# Swap by swap: a minibinder against a RelE/ParE family toxin

The target was a bacterial RelE/ParE family toxin from a type II toxin-antitoxin system.

Target sequence: MSWDYSISGRALKQLKKLDKQAAAQILGYLDERITGTEDPRQWGKQLKGELNNIWRYRSGNYRILCQLQDDVFIVLVLEAGHRKDIYK

Starting binder sequence: MEKESSLDLAGEMIRFFEAERAEVSEKAGNVDGVGIAKRYFRAVKSGDEKEADKSYTQAASILFALYD

Every structure described here, and every gain or loss in binding, was computed rather than measured.

## Step 1: F16I+E20R

In the binder's first helix, F16 rested against the target's L47 and L51, while E20 only grazed its K48. The predicted verdict was strongly destabilizing for binding compared with the start. The variant could not be placed reliably on the target. Isoleucine may have covered the leucines less well than a ring, and arginine may have repelled K48.

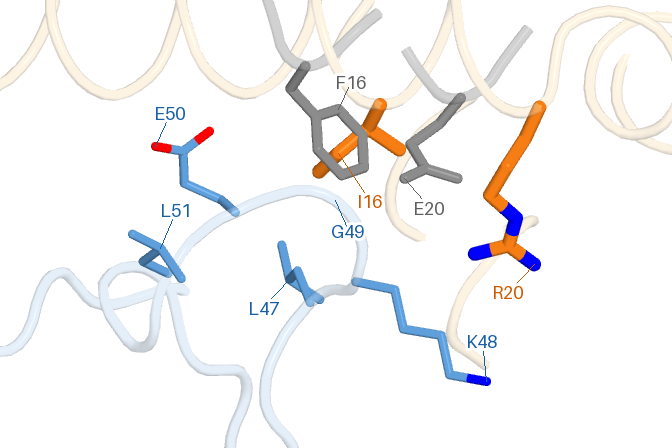
F16I+E20R near target L47, K48, E50 and L51, with old side chains in gray, new ones in orange and target residues in blue. The close-ups each come from a single predicted structure, whose polar contacts are dashed; the text follows the consensus of the predictions, so the two can differ.

## Step 2: E12N+L63V

Binder E12 brushed the target's E50, L51 and N53, and L63, in the binder's third helix, leaned on target L51. The predicted outcome was a large loss of affinity. N12 met target E50 and V63 met target L47 and L65, but binder F16 and L66 came off L47. The shorter, branched valine may have disturbed this hydrophobic patch, though the contacts gave no clear explanation.

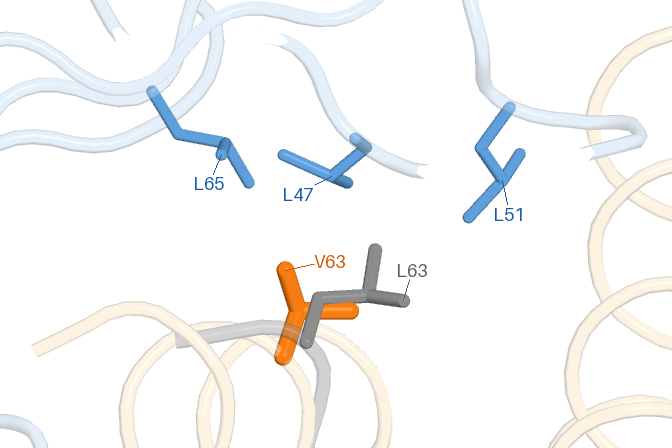
L63V among target L47, L51 and L65.

## Step 3: E20Y+F64T

Binder E20 lay at the edge of target K48, whereas F64, in the third helix, nestled among the target's R56, R63, L65, E79 and I86. In silico, the pair lowered affinity sharply. No dependable bound structure emerged. Threonine was probably too small and polar to fill the ring's place, although the tyrosine could have contributed.

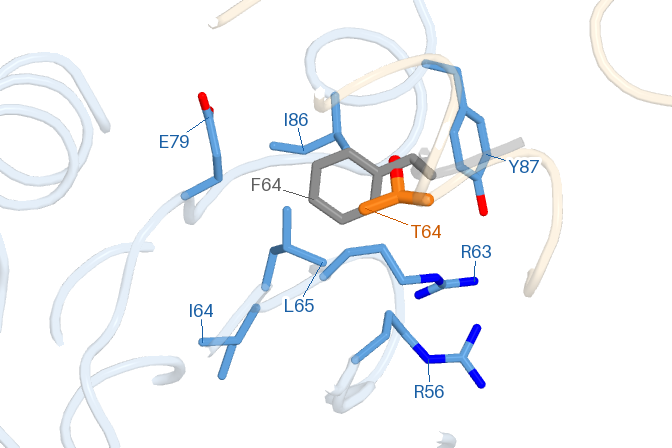
F64T with target R56, R63, L65, E79 and I86.

## Step 4: E12D+A60L

Binder E12 skimmed the target loop around E50, and the third helix's small A60 sat against target E79. With both swaps in the binder, predicted affinity fell steeply. D12 put its negative charge close to E50, a likely repulsion. L60 reached target L78 as well as E79, but binder Y56 lost E79 and binder F64 lost target R56, suggesting crowding.

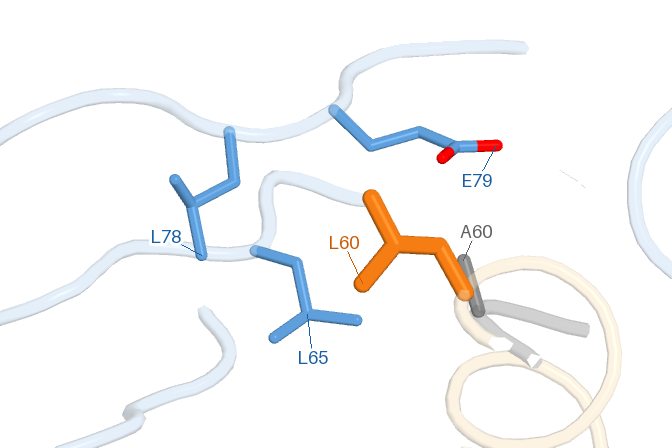
A60L beside target L65, L78 and E79.

## Step 5: R15E+Y56K

The binder's R15, in the first helix, formed a salt bridge with target E50, and its Y56, in the third, lay against target R10 and E79. The swaps were computed to be heavily destabilizing for binding. The binder's position became uncertain. Reversing the charge at position 15 plausibly turned attraction into repulsion, but this step could not separate the two swaps.

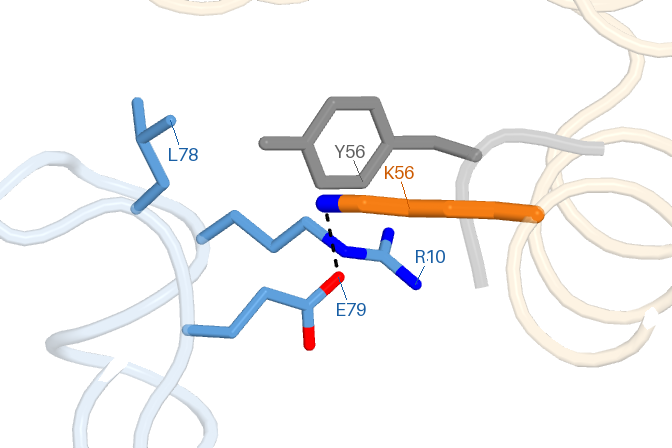
Y56K beside target R10, L78 and E79.

## Step 6: E12I+F64N

These swaps replaced the binder's E12, loosely beside target E50, and F64, seated in the pocket around target L65 and I86. The prediction was a major loss of affinity, with no trustworthy complex to inspect. As in step 3, a small polar residue had replaced the ring, which suggested that the pocket needed hydrophobic bulk.

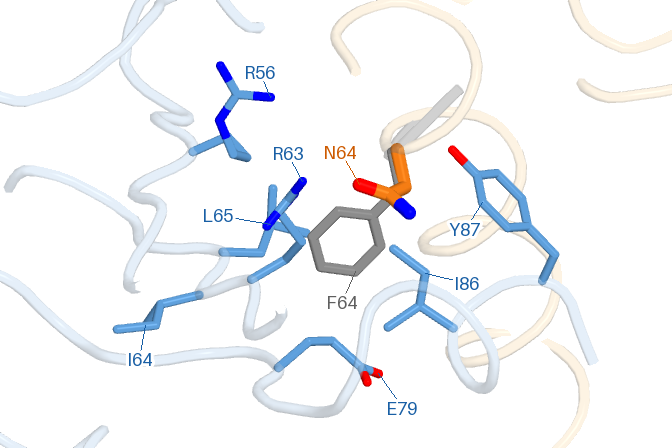
F64N overlaid on the earlier design's pose, with target R56, R63, L65, E79 and I86.

## Step 7: M13W+Y56D

M13, in the binder's first helix, touched target L51, and binder Y56 touched target R10 and E79. This combination was expected to lower affinity greatly. Its bound arrangement was unresolved. Tryptophan may have been too bulky beside L51, and aspartate may have been repelled by E79.

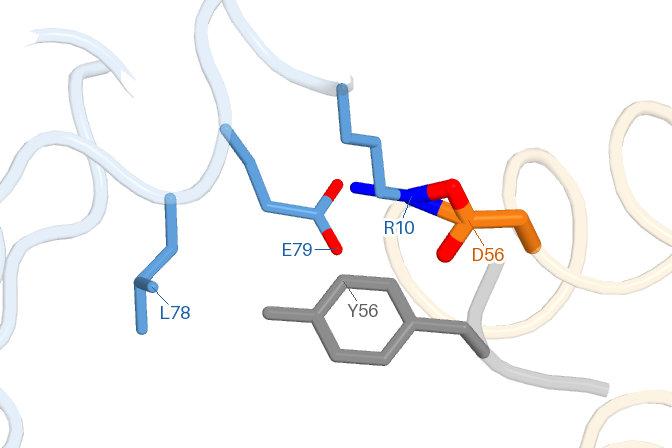
Y56D near target R10, L78 and E79.

## Step 8: D53A+Y67M

D53, in the binder's third helix, made a salt bridge with target R10. Y67, in its tail, spread across target K45, Q46, L47, W55, R56 and L65 and hydrogen-bonded to K45 and the backbone of target I54. Once the swaps went in, modelled affinity dropped a long way.

A53 had no lasting contact, and M67 settled against target R56, R63 and L65. The binder shifted, separating its M13 from target L51 and its R15 from target E50. Methionine lacks tyrosine's flat ring and hydroxyl, so the tail may have lost an anchor.

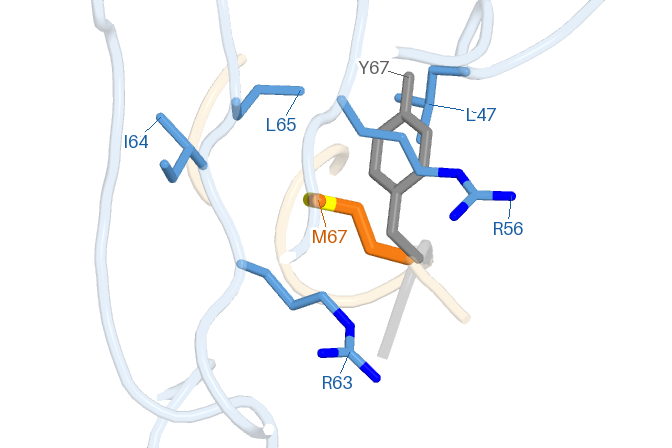
Y67M with target L47, R56, R63 and L65, the old binder overlaid on the new pose.

## Step 9: E12R+S25K

Both swaps fell in the binder's first helix, where E12 lightly touched target E50, L51 and N53, and S25 had no steady partner. The predicted verdict was stabilizing for binding, and this variant replaced the start as the running best.

R12 lay against E50 and hydrogen-bonded to its backbone, while K25 stayed unengaged. That made arginine beside an acidic residue the likelier cause, although neither swap was tested alone. Binder F16 and E23 also engaged target K48, but they had done so in steps 2, 4 and 8 too.

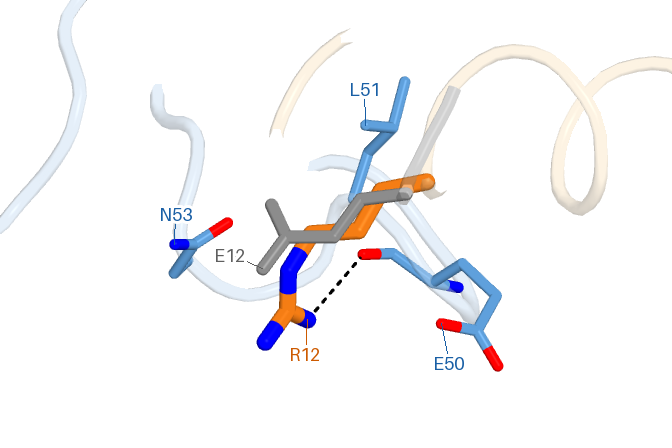
E12R beside target E50, L51 and N53.

## Step 10: L9S+R12A

In the running best's first helix, L9 grazed target L51, I54 and L78, and R12 held target E50. The computed outcome was a severe loss of affinity. No convincing binding position was found. Alanine could not supply arginine's side-chain hydrogen bond, and serine may have weakened a hydrophobic edge of the interface.

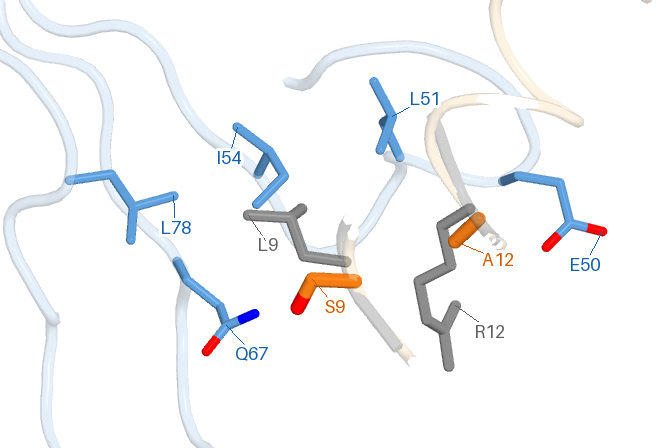
L9S+R12A overlaid on the earlier design's pose, with target E50, L51, I54 and L78.

## Step 11: E2S+Y56K

E2, in the binder's opening loop, had no regular target contact, while binder Y56 rested on target R10 and E79. In silico, the pair raised affinity, and it joined E12R+S25K in the running best.

S2 stayed free, and K56 only brushed target S8, R10, L78 and E79. Elsewhere, binder M1 gained target L76, binder E20 settled against target K48, and binder D53 traded its salt bridge with R10 for packing. Lysine may have suited the nearby E79, though the contacts did not settle the cause. The result also pointed to R15E as the likelier problem in step 5.

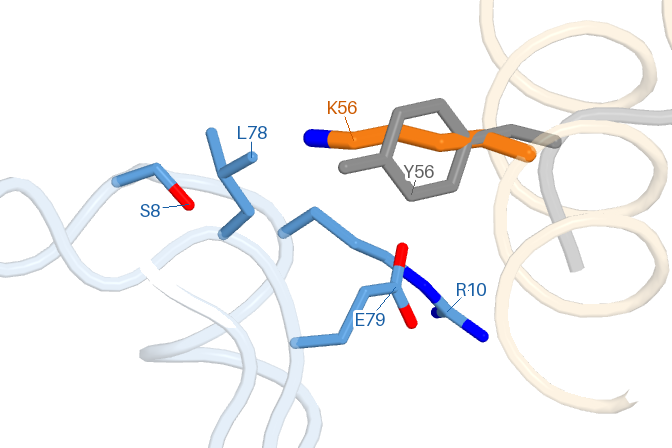
Y56K with target S8, R10, L78 and E79.

## Step 12: E20K+D53Y

Binder E20 now had a salt bridge with target K48, and binder D53 had one with target K13 while touching R10. With both acids replaced, predicted affinity fell far below that of the running best. K20 hardly reached K48, Y53 kept only R10, and the binder moved, breaking its E23 bridge to K48. Losing these charge pairs probably drove the decline.

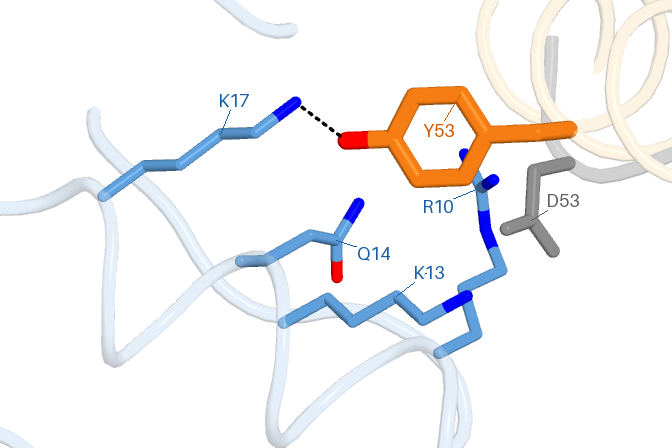
D53Y near target R10, K13, Q14 and K17.

## Step 13: F16W+D53W

Binder F16 sat against target K48 and L51, and binder D53 against target R10 and K13. The two tryptophans were predicted to be highly destabilizing for binding. W16 kept L51 and hydrogen-bonded to the K48 backbone, while W53 kept R10 but lost K13. The binder shifted, and its T57 lost hydrogen bonds to target R10 and E79, perhaps because the larger rings pushed it out of alignment.

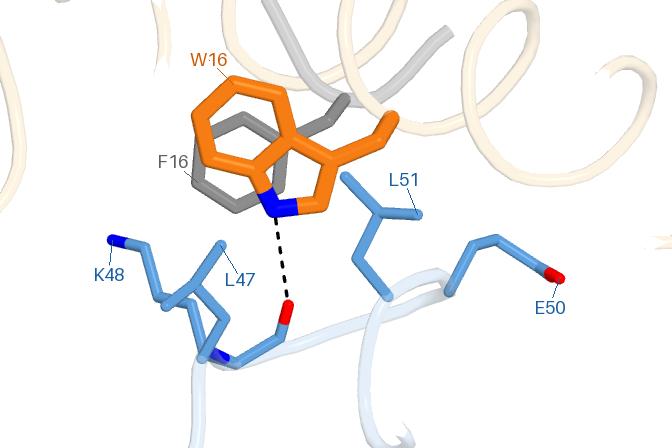
F16W beside target L47, K48, E50 and L51.

## Step 14: T57Y+A65Y

In the binder's third helix, T57 hydrogen-bonded to target R10 and E79, and A65 just reached target Y87. The predicted outcome was a steep loss of affinity. Y57 merely leaned on R10, and Y65 skimmed target K84. Binder D53 lost its partners, and binder S61 lost its bond to the target's I86 backbone. The added bulk seemed to disrupt a close polar fit.

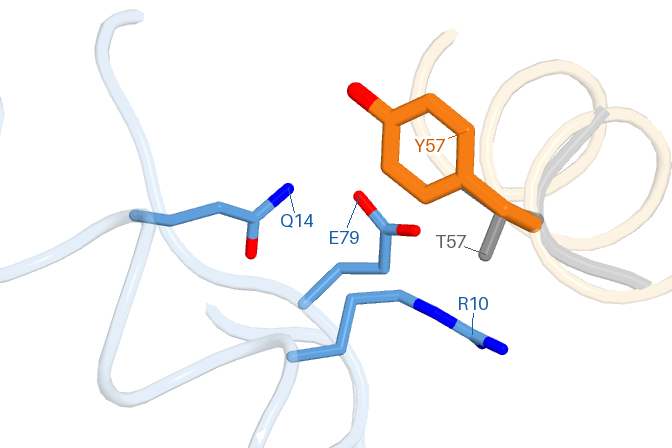
T57Y with target R10, Q14 and E79, the old binder overlaid on the new pose.

## Step 15: R12Y+D53W

Binder R12 bonded to the backbone of target E50, and binder D53 paired with target K13. By computation, these swaps lowered affinity drastically, leaving no reliable picture of the complex. Each exchanged a charge that complemented the target for a neutral ring, so either could have been costly.

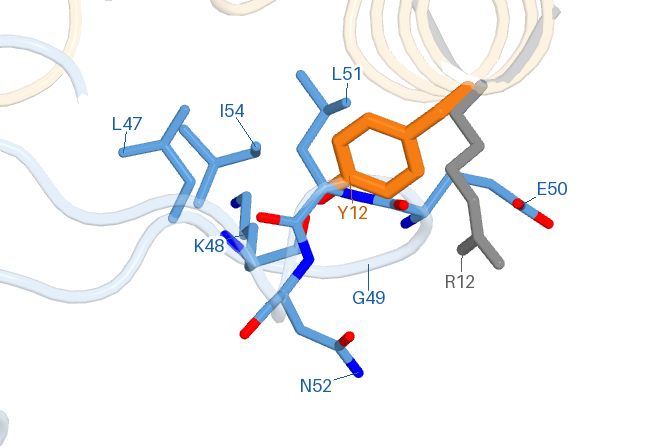
R12Y overlaid on the earlier design's pose, with target L47 through N52 and I54.

## Step 16: M1F+L63Q

At the binder's tip, M1 touched target L76 and L78, while binder L63 touched target L47 and L51. With these swaps in place, expected affinity plunged. The binder had no well-defined placement. A polar glutamine probably suited the leucines poorly, though the phenylalanine's share remained unknown.

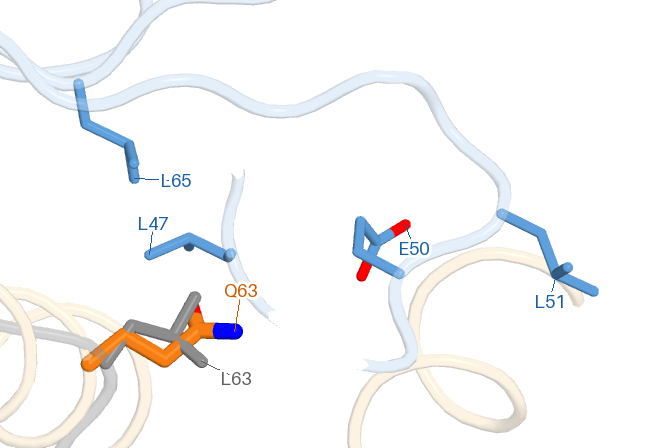
L63Q among target L47, E50, L51 and L65.

## Step 17: E20Q+A60Y

Binder E20 paired with target K48, and binder A60 sat against target E79. The modelled verdict was destabilizing for binding, though less so than the earlier losses. Y60 reached target R10, L65 and E79, but Q20 scarcely met K48, and binder E23 lost its bridge there too. The extra packing apparently did not repay the lost charge pairs.

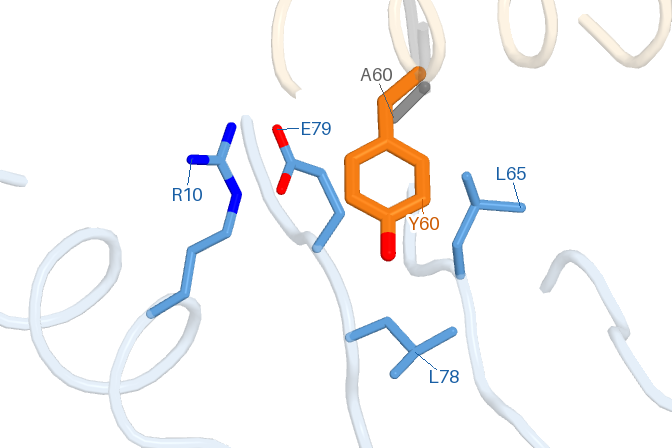
A60Y beside target R10, L65, L78 and E79.

## Step 18: E23W+Y67E

E23, in the binder's first helix, formed a salt bridge with target K48. Binder Y67 lay on target K45 and L47 and hydrogen-bonded to target R56 and the K48 backbone. The prediction was a large loss of affinity, and the bound structure was too uncertain to read. Removing both a charge pair and the tail's ring probably loosened the hold on this target loop.

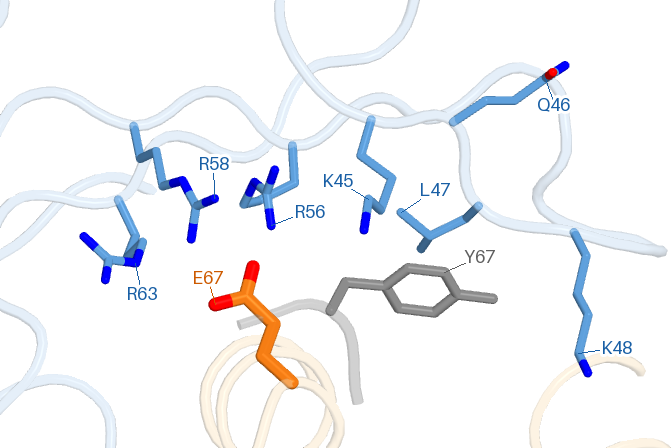
Y67E overlaid on the earlier design's pose, with target K45, L47, K48 and R56.

## What this target wants from a binder

The best design overall came from step 11. It carried E2S+E12R+S25K+Y56K and was predicted to bind far better than the start, with a confidently modelled interface.

Final binder sequence: MSKESSLDLAGRMIRFFEAERAEVKEKAGNVDGVGIAKRYFRAVKSGDEKEADKSKTQAASILFALYD

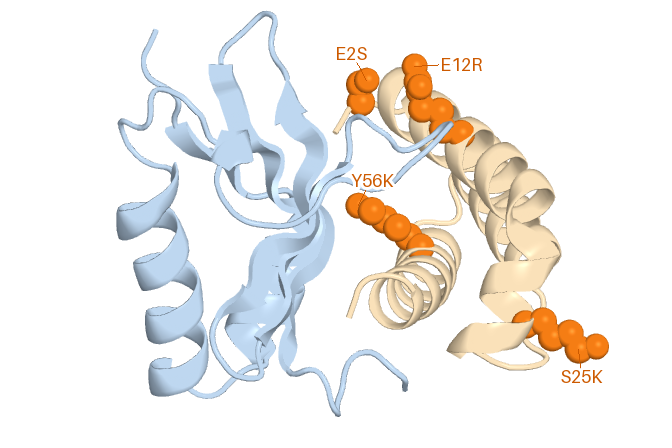
The whole final complex, with the target in pale blue, the binder in pale orange and side chains that differ from the start as orange spheres.

Because swaps always came in pairs, preferences at single positions remain inferences. The predictions favored a hydrophobic center: binder F64 in the pocket around target L65 and I86, binder Y67 on the target's K45 to K48 loop, and binder M13, F16 and L63 around target L51.

Around that center, they favored complementary charges. Binder arginines at 12 and 15 faced target E50, glutamates at 20 and 23 faced target K48, and acids at 49 and 53 faced target K13. Binder D68 paired with target R63 and R83. The binder's small, polar T57 and S61 supplied hydrogen bonds, and lysine was acceptable at 56.

The predictions disfavored variants that put polar residues at binder positions 63 or 64, removed the ring at 67 or broke the charge pairs. They also went against added bulk at 13, 16, 53, 57 or 60, even where the larger side chain made new contacts.